Replacements in an antibody Fv against a cyanobacterial Hfq-related protein

The surface covered by this antibody was a patch of β-strands and adjoining loops, where valines and phenylalanines lay among charged and polar side chains. It belonged to an Hfq-related RNA-binding protein from Cyanophyceae. All structures and outcomes here were computed, and none was checked by experiment.

Target sequence: MAEITIAIGNNKGKSSTSNEQMSELDVNLPSTRQTQGSIKDKIEVSIKLLTGDVFVGRIVWQDPECLFFTDANERKTLISRRAIAYIQYQ

Starting Fv, heavy chain (HC) and light chain (LC): VH: EVQLQQSGAELVKPGASVKLSCKASGYTFTRSTMHWVKQRPGRGLEWIGRIIPENGNTKYNLKFKSKATLTVDKPSSTAYMQLSSLTSEDSAVYYCARDPGPNIYDGFYWGQGTTLTVSS VL: QAVVTQESALTTSPGETVTLTCRSSTGAVTTGHYPNWVQEKPRHLFTGLIGGTKSRYPGVPARFSGSLIGNKAALTITGAQTEDEAIYFCALTYSGVAVFGGGTKLTVL

The two are predicted to dock like this:
Amino acid sequence: MAEITIAIGNNKGKSSTSNEQMSELDVNLPSTRQTQGSIKDKIEVSIKLLTGDVFVGRIVWQDPECLFFTDANERKTLISRRAIAYIQYQ
Amino acid sequence: EVQLQQSGAELVKPGASVKLSCKASGYTFTRSTMHWVKQRPGRGLEWIGRIIPENGNTKYNLKFKSKATLTVDKPSSTAYMQLSSLTSEDSAVYYCARDPGPNIYDGFYWGQGTTLTVSS
Amino acid sequence: QAVVTQESALTTSPGETVTLTCRSSTGAVTTGHYPNWVQEKPRHLFTGLIGGTKSRYPGVPARFSGSLIGNKAALTITGAQTEDEAIYFCALTYSGVAVFGGGTKLTVL
């Protein structure tokens, strides 16, 4: 069970307008479905960042802006989709 | 360049404790994971545990959970392993190793090892 | 407690392709075990080769590749060289706990 929440901002009020700033995940997109399958099956991925870094681990969950990533050492990283060049699914 | 400089050889008596050090340089200490590994002749490698310097979180091999304590000192970029209640079975070479994960680009580096001899 | 098993010794020749394997006592090795390969040369010279299933660390020659074959993790050396003579360890991770295999001594004749 994932106990870690997304760190996008502090707008999580019940009637907060911040809820309207976040788009919902479009589950009909092929890319969303592929990523969701990789989450379910705990598939190792290699994520190339625009900085040149290569992150190896697995995606724990996703939302419209971010991927929550973990590795062999249980290090947790929230990766902005805008920082990603490409993902290689293993 | 990444360097892991481990403390010098130790000769200690059974029942004592020892604290081994591993000074890191050439990378951002808090952006990686430090592993500790035991090597005895003919017995290969045994993983002791790891510590995440950013927040101090540890994970241990159950075999070593009452034997080893991992800590870090962020200002000096130094990782420590304390071994308690020493016996002859603790005589070994001990390595620190820097795991770059999740960022594989940073490389995986090992220290030179510290020889611990437990002798009466 | 999980046991990780490797061949104790393998012999190859320069230019040949050799595959070292890494088996888990718990069942099939998956990418969730984050297979990791390390080379030990004389005087305790350790070099990380592969992190995760197939990702080479920087500076590792392209002849080294990682994969899953059948129910095992594998390290393949395509076109082995005499300097590849070494002991190779794999490590598998189980819920954040790493377990080393016994190591494979590779002889290159």
């Amino acid at each position: 069970m994932a106990e870690i929440t997304i760190a996008i901002g502090n707008n999580k009020g019940k009637s907060s307008t911040s809820n309207e700033q976040m788009s919902e995940l479009d589950v009909n997109l092929p890319s969303t479905r592929q990523t969701q399958g990789s989450i379910k099956d705990k598939i190792e991925v290699s994520i190339k960042l625009l900085t040149g870094d290569v992150f190896v681990g697995r995606i724990v969950w996703q939302d419209p802006e971010c991927l929550f990533f973990t590795d062999a050492n249980e290090r947790k990283t929230l990766i902005s989709r805008r920082a990603i060049a490409y993902i290689q699914y293993q | 360049e990444v360097q892991l400089q481990q403390s010098g050889a130790e000769l200690v008596k059974p029942g004592a404790s020892v604290k081994l050090s591993c000074k890191a340089s050439g990378y951002t200490f808090t952006r990686s994971t430090m592993h500790w590994v035991k090597q005895r002749p003919g017995r290969g490698l045994e993983w002791i545990g790891r510590i995440i310097p950013e927040n101090g979180n540890t994970k241990y091999n159950l075999k070593f959970k009452s034997k080893a304590t991992l800590t870090v000192d962020k200002p000096s970029s130094t990782a420590y392993m304390q071994l308690s209640s020493l016996t002859s079975e603790d005589s070994a070479v001990y390595y620190c190793a820097r795991d770059p994960g999740p960022n594989i680009y940073d490389g995986f580096y090992w220290g030179q090892g510290t020889t611990l001899t437990v002798s009466s | 407690q999980a046991v990780v098993t490797q061949e104790s010794a393998l012999t190859t020749s320069p230019g040949e392709t050799v595959t070292l394997t890494c088996r888990s006592s718990t069942g099939a090795v998956t990418t969730g075990h984050y297979p990791n390969w390390v080379q030990e040369k004389p005087r305790h010279l350790f070099t990380g080769l592969i992190g995760g299933t197939k990702s080479r660390y920087p500076g590792v020659p392209a002849r080294f590749s990682g994969s899953l074959i059948g129910n095992k993790a594998a390290l393949t050396i395509t076109g082995a060289q005499t300097e590849d003579e070494a002991i190779y360890f794999c490590a598998l991770t189980y819920s954040g706990v790493a377990v080393f295999g016994g190591g494979t001594k590779l002889t290159v004749l």

Numbering ran sequentially along each chain rather than following an antibody scheme, and residues without an HC or LC label are the target's. In the starting model, CDR-H3 lay along the strand from D53 to V56, with HC P102 and HC I104 making backbone hydrogen bonds to it. HC H35, HC R50 and HC D99 converged on N73, while HC R50 and HC K59 formed salt bridges with E74, and HC E54 with R75. The LC covered the region around E44, G57 and A72. Each round was compared with the parent, meaning the best design up to that point.

Round 1. The first replacement was Y to K at position 34 of the LC, in CDR-L1, where the tyrosine rested against G57, D71 and A72. The variant underperformed badly in silico. It could not be placed on the target with confidence, so its contacts were unknown. Glycine and alanine leave a shallow surface that suits a flat ring, and a flexible, charged lysine probably covered it poorly, even with the acidic D71 nearby.

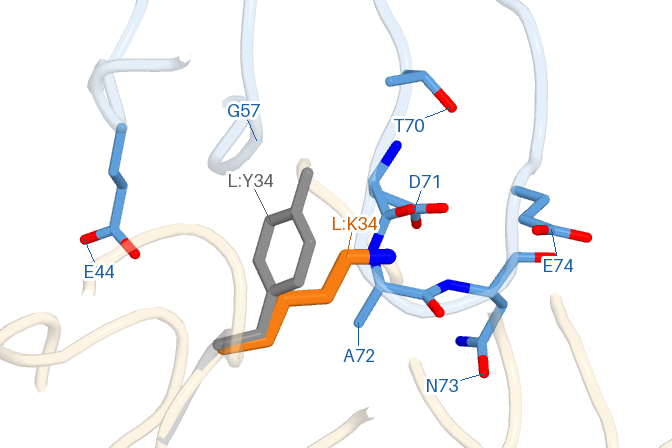
Y to K at LC position 34, laid onto the parent's pose near G57, D71 and A72, with the old side chain in gray, the new one in orange and target residues in blue. The close-ups each come from a single predicted structure, whose polar contacts are dashed; the text follows the consensus of the predictions, so the two can differ.

Round 2. The same tyrosine over G57, D71 and A72 was changed again, Y to E at position 34 of the LC. Predicted affinity fell sharply. Again no reliable binding geometry emerged. Repulsion from D71 may have contributed, but since both charges had fared badly, loss of the aromatic ring was the simpler explanation.

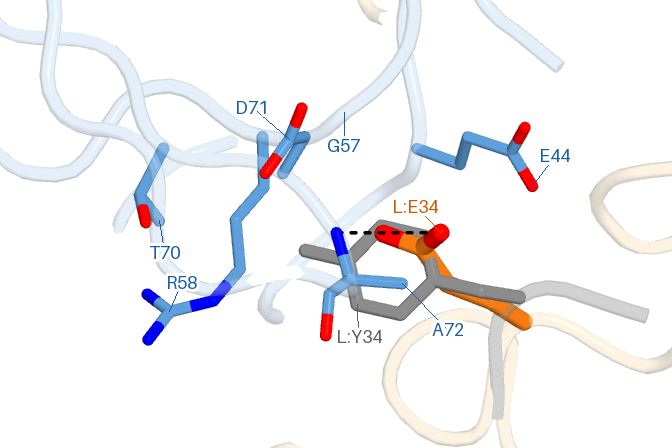
Y to E at LC position 34, with E44, G57, R58, D71 and A72.

Round 3. Next came Y to W at position 34 of the LC, exchanging the ring that covered G57, D71 and A72 for a larger one. The prediction was essentially level with the parent, which was retained. Tryptophan kept those contacts and reached R58, supporting the idea that the site suited an aromatic face. Elsewhere, HC R31 gained a backbone hydrogen bond to R75 and HC Y105 met V54, but the HC K59 salt bridge to E74, the HC P102 contact with R75 and the LC T31 bond to the E44 backbone disappeared. Gains and losses may have cancelled.

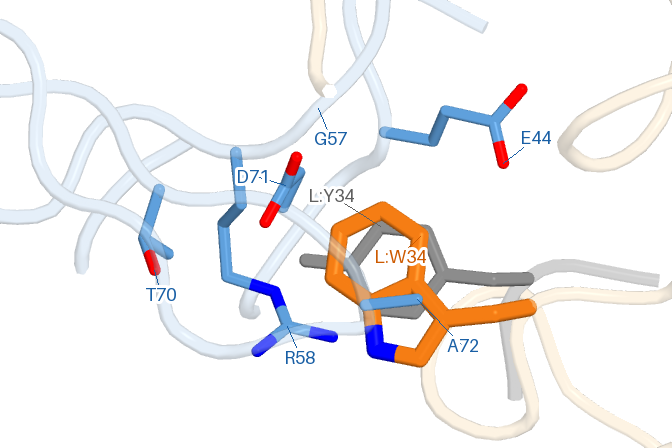
Y to W at LC position 34, with G57, R58, D71 and A72.

Round 4. In CDR-L1, the replacement T to R at position 31 of the LC removed a threonine that touched E44 and hydrogen-bonded to the backbone of K42 and E44. Predicted affinity hardly moved, and the parent stayed. Arginine formed a salt bridge with E44 and reached Q90, but the bonds to the backbone were gone, as was the HC K59 bridge to E74. An ion pair at the rim competes with water, and this one probably just repaid what was lost.

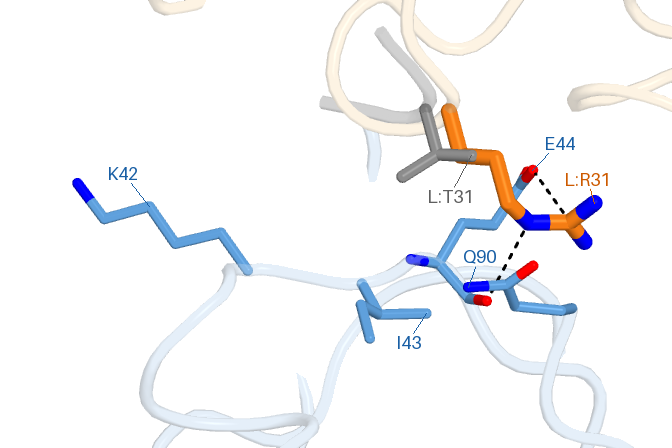
T to R at LC position 31, with K42, E44 and Q90.

Round 5. In CDR-H1, T to W at position 33 of the HC altered a residue that sat against N73. The modelled interface deteriorated severely. No trustworthy pose remained to inspect. With HC H35, HC R50 and HC D99 already gathered around N73, there was probably no room for an indole.

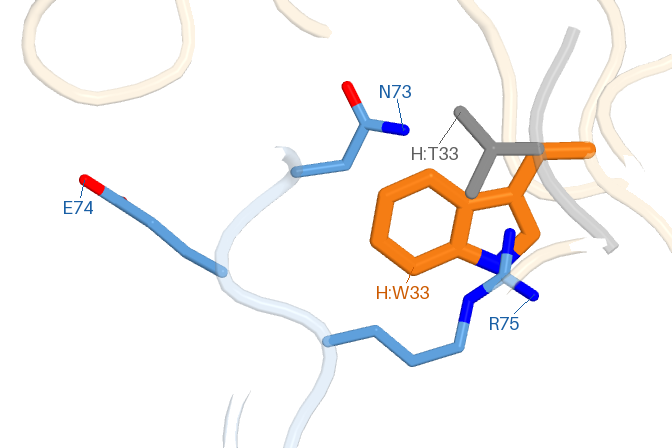
T to W at HC position 33, with N73, E74 and R75.

Round 6. Its neighbor was changed next, S to N at position 32 of the HC, where the serine hydrogen-bonded to R75 through its backbone. This variant came out behind in the prediction. Its placement was too uncertain to assign contacts. Asparagine offered nothing obvious to a bond made by the main chain, and its extra bulk may have disturbed the loop.

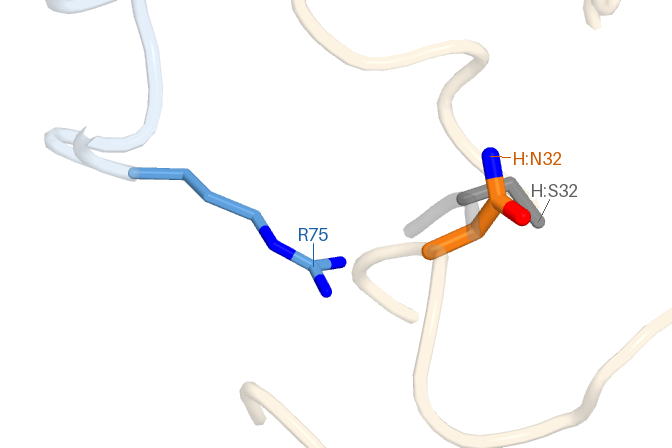
S to N at HC position 32, with R75.

Round 7. The replacement R to N at position 50 of the HC took out a CDR-H2 arginine that lay against N73, bonded to its backbone and formed a salt bridge with E74. Predicted affinity decreased. The model settled on no dependable arrangement. Asparagine is short and neutral, so it presumably could neither span the distance nor complement the charge of E74.

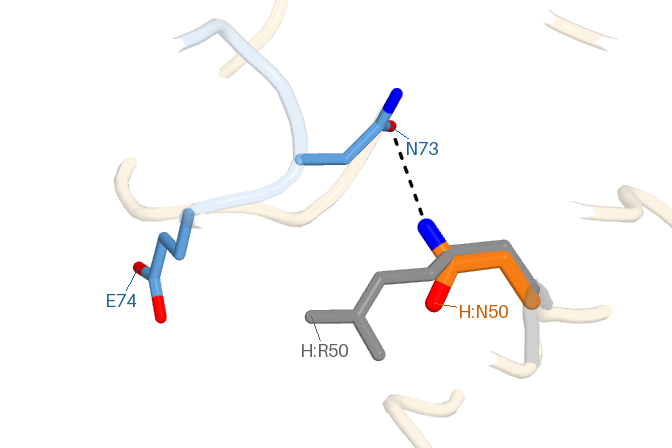
R to N at HC position 50, with N73 and E74.

Round 8. At a framework site that only grazed V56, the replacement was G to D at position 51 of the LC. The variant neither outperformed nor underperformed in silico, and it was not kept. Aspartate made fuller contact with V56, as did LC S55, while LC Y34 bonded to R58 and the HC R31 backbone to R75. Against that, HC H35 lost its bond to N73 and HC K59 its bridge to E74. A carboxylate is a poor partner for valine, which may have limited the value of filling this space.

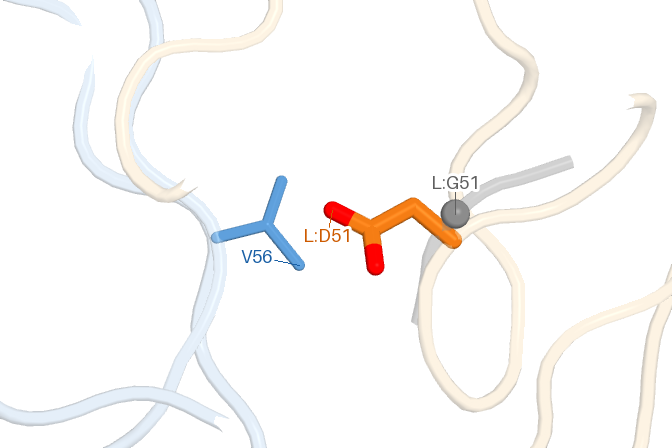
G to D at LC position 51, with V56.

Round 9. The replacement S to G at position 32 of the HC removed the side chain of the residue whose backbone bonded to R75. The modelled interface improved, and this design became the parent. Glycine preserved the bond, and HC Y105 now touched V54. The local contacts did not explain the gain, though less bulk or more backbone freedom may have let CDR-H1 settle more comfortably.

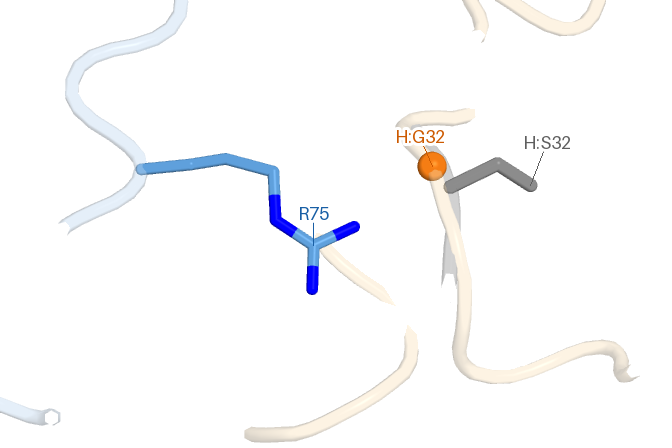
S to G at HC position 32, with R75.

Round 10. With HC G32 in place, Y to W at position 34 of the LC was tried again on the tyrosine covering G57, D71 and A72. It came out ahead in the prediction and was carried forward. Tryptophan held those contacts and extended to R58 and E44. As in round 3, the HC K59 bridge to E74 and the HC P102 contact with R75 were lost, but this time LC T31 gave up no bond. Broader coverage was the likely benefit, although the earlier tie showed that it depended on the rest of the design.

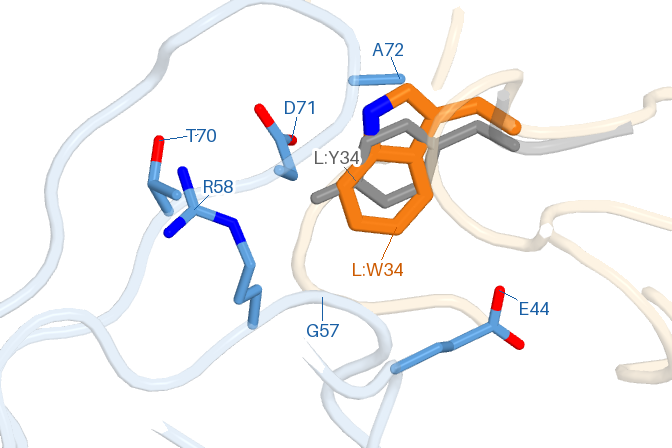
Y to W at LC position 34, with E44, G57, R58, D71 and A72.

Round 11. In CDR-H3, N to D at position 103 of the HC changed a residue that hydrogen-bonded to D53 and nestled against D53 and F55. The variant underperformed in silico. Aspartate occupied much the same place, but the hydrogen bond gave way to a close approach between negative charges. Since the two side chains have nearly the same shape, charge and the missing donor were the probable causes.

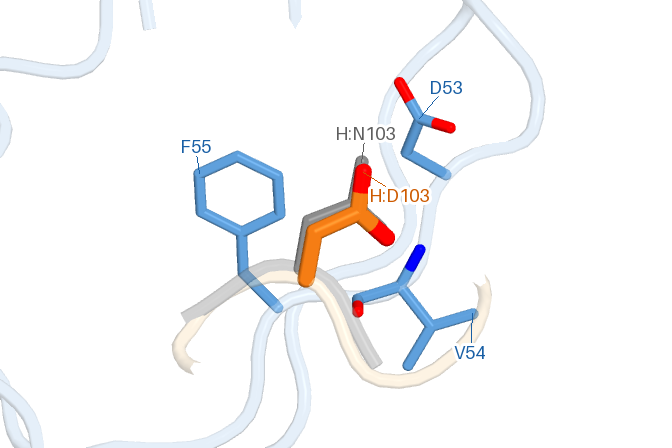
N to D at HC position 103, with D53, V54 and F55.

Round 12. The replacement G to L at position 32 of the HC put a large side chain on the glycine whose backbone bonded to R75. The design fell far behind in the prediction. Leucine lost that bond and merely brushed R75. Although HC R31 picked up a backbone bond to R75 and HC Y105 touched D53, HC H35 and HC R50 lost their hydrogen bonds to N73, and the HC R50 bridge to E74 broke. Together with the asparagine and glycine results, this suggested that bulk here pushed the neighboring polar network out of place.

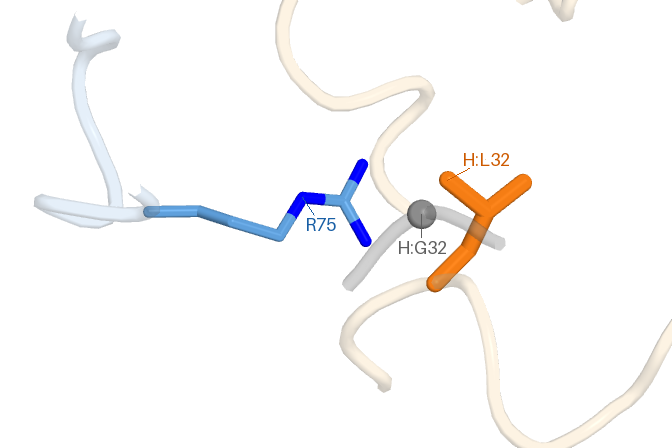
G to L at HC position 32, with R75.

Round 13. At the base of CDR-H3, D to E at position 99 of the HC lengthened a side chain that hydrogen-bonded to N73. Predicted affinity went down. Glutamate still bonded to N73, but HC H35 no longer did, and HC R50 lost its bridge to E74. The extra methylene apparently preserved its own interaction at its neighbors' expense.

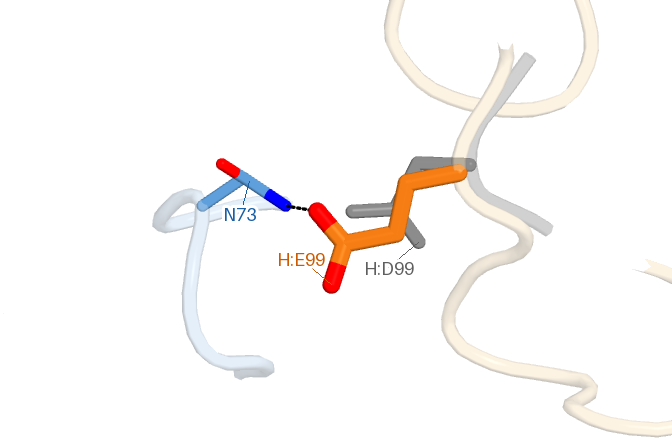
D to E at HC position 99, with N73.

Round 14. The threonine against N73 underwent another replacement, T to I at position 33 of the HC. The modelled interface deteriorated. Isoleucine still touched N73 and HC R31 gained a backbone bond to R75, but the HC R50 bridge to E74 was absent. As with tryptophan, a larger and more hydrophobic residue seemed ill suited to this crowded polar site.

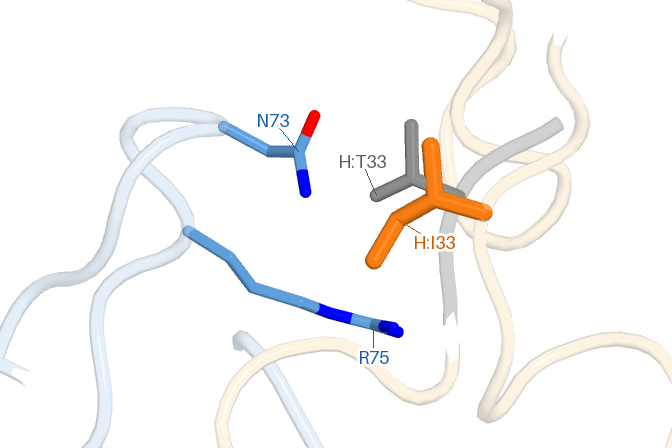
T to I at HC position 33, with N73 and R75.

Round 15. In CDR-H3, Y to F at position 105 of the HC removed the hydroxyl from a ring that leaned on V54. The parent outperformed this variant in silico. Phenylalanine touched G52 and D53 as well as V54, yet HC R50 again lost its bridge to E74. That loss may have outweighed the added contact, but the contacts did not reveal how the hydroxyl's removal led to it.

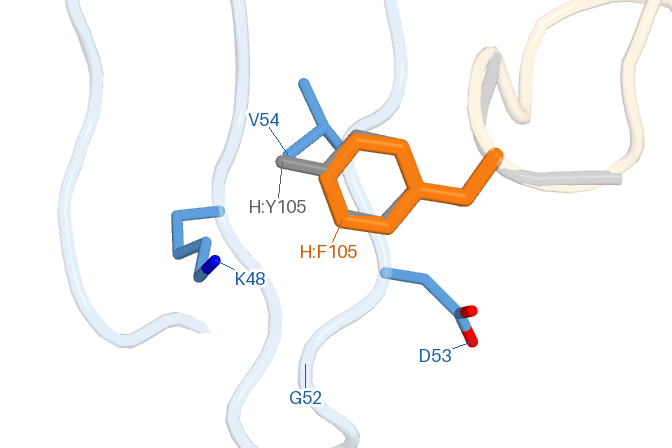
Y to F at HC position 105, with G52, D53 and V54.

Round 16. Two replacements were made together: Y to I at position 105 of the HC, where the tyrosine touched V54, and S to Y at position 55 of the LC, where a CDR-L2 serine lay just within reach of S46 and V56. Predicted affinity increased, and both were kept. HC I105 contacted D53 and V54, while LC Y55 spread across E44, S46 and V56. HC R31 also formed a salt bridge with D53, HC P102 regained R75, and HC N103 bonded to the V54 backbone. The new ring plausibly filled a gap, and isoleucine may have fitted the strand more compactly, but neither was tested alone, so the credit could not be divided.

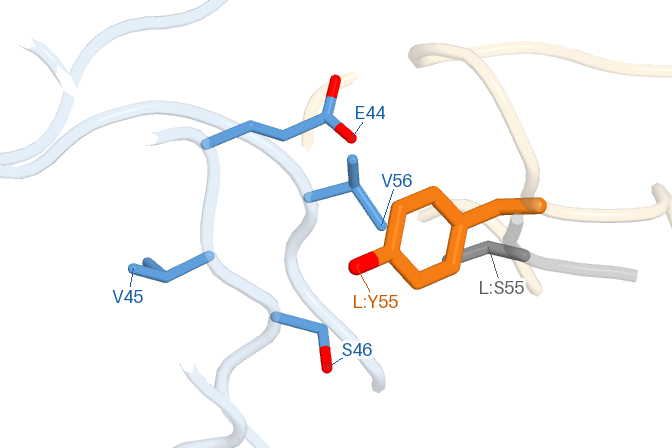
S to Y at LC position 55, with E44, V45, S46 and V56.

The design from round 16 was the best overall, carrying HC G32, HC I105, LC W34 and LC Y55. It came out far ahead of the start in the prediction, although confidence in its modelled interface was only moderate.

Final sequence: VH: EVQLQQSGAELVKPGASVKLSCKASGYTFTRGTMHWVKQRPGRGLEWIGRIIPENGNTKYNLKFKSKATLTVDKPSSTAYMQLSSLTSEDSAVYYCARDPGPNIIDGFYWGQGTTLTVSS VL: QAVVTQESALTTSPGETVTLTCRSSTGAVTTGHWPNWVQEKPRHLFTGLIGGTKYRYPGVPARFSGSLIGNKAALTITGAQTEDEAIYFCALTYSGVAVFGGGTKLTVL

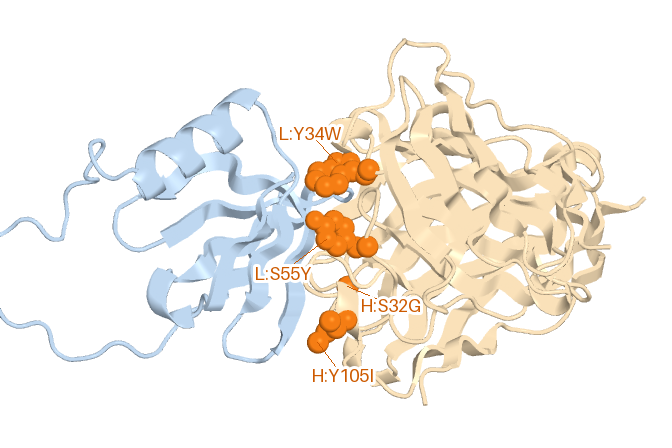
The final complex, with the target in pale blue, the binder in pale orange and the side chains that differ from the start as orange spheres.

The predictions favored a binder that paired CDR-H3 with the strand at V54 and V56 and held a precisely fitted polar network around N73, E74 and R75. HC P102 and HC I104 supplied the pairing and hydrophobic contact, though neither was varied. The network was best served by a long, basic HC R50, a short, acidic HC D99, a small HC T33 and glycine at HC position 32. Loss of the HC R50 bridge to E74 repeatedly accompanied poorer predictions, whereas the HC K59 bridge appeared dispensable.

Beside D53, the models preferred a neutral hydrogen-bond donor at HC position 103. Over G57, D71 and A72 they favored an aromatic residue at LC position 34, with tryptophan ahead once HC G32 was present. HC I105 and LC Y55 were supported only as a pair. The changes to avoid, by these predictions, were a charged residue at LC position 34, added bulk at HC positions 32, 33 and 99, a short neutral residue in place of HC R50, phenylalanine at HC position 105 and further negative charge next to D53.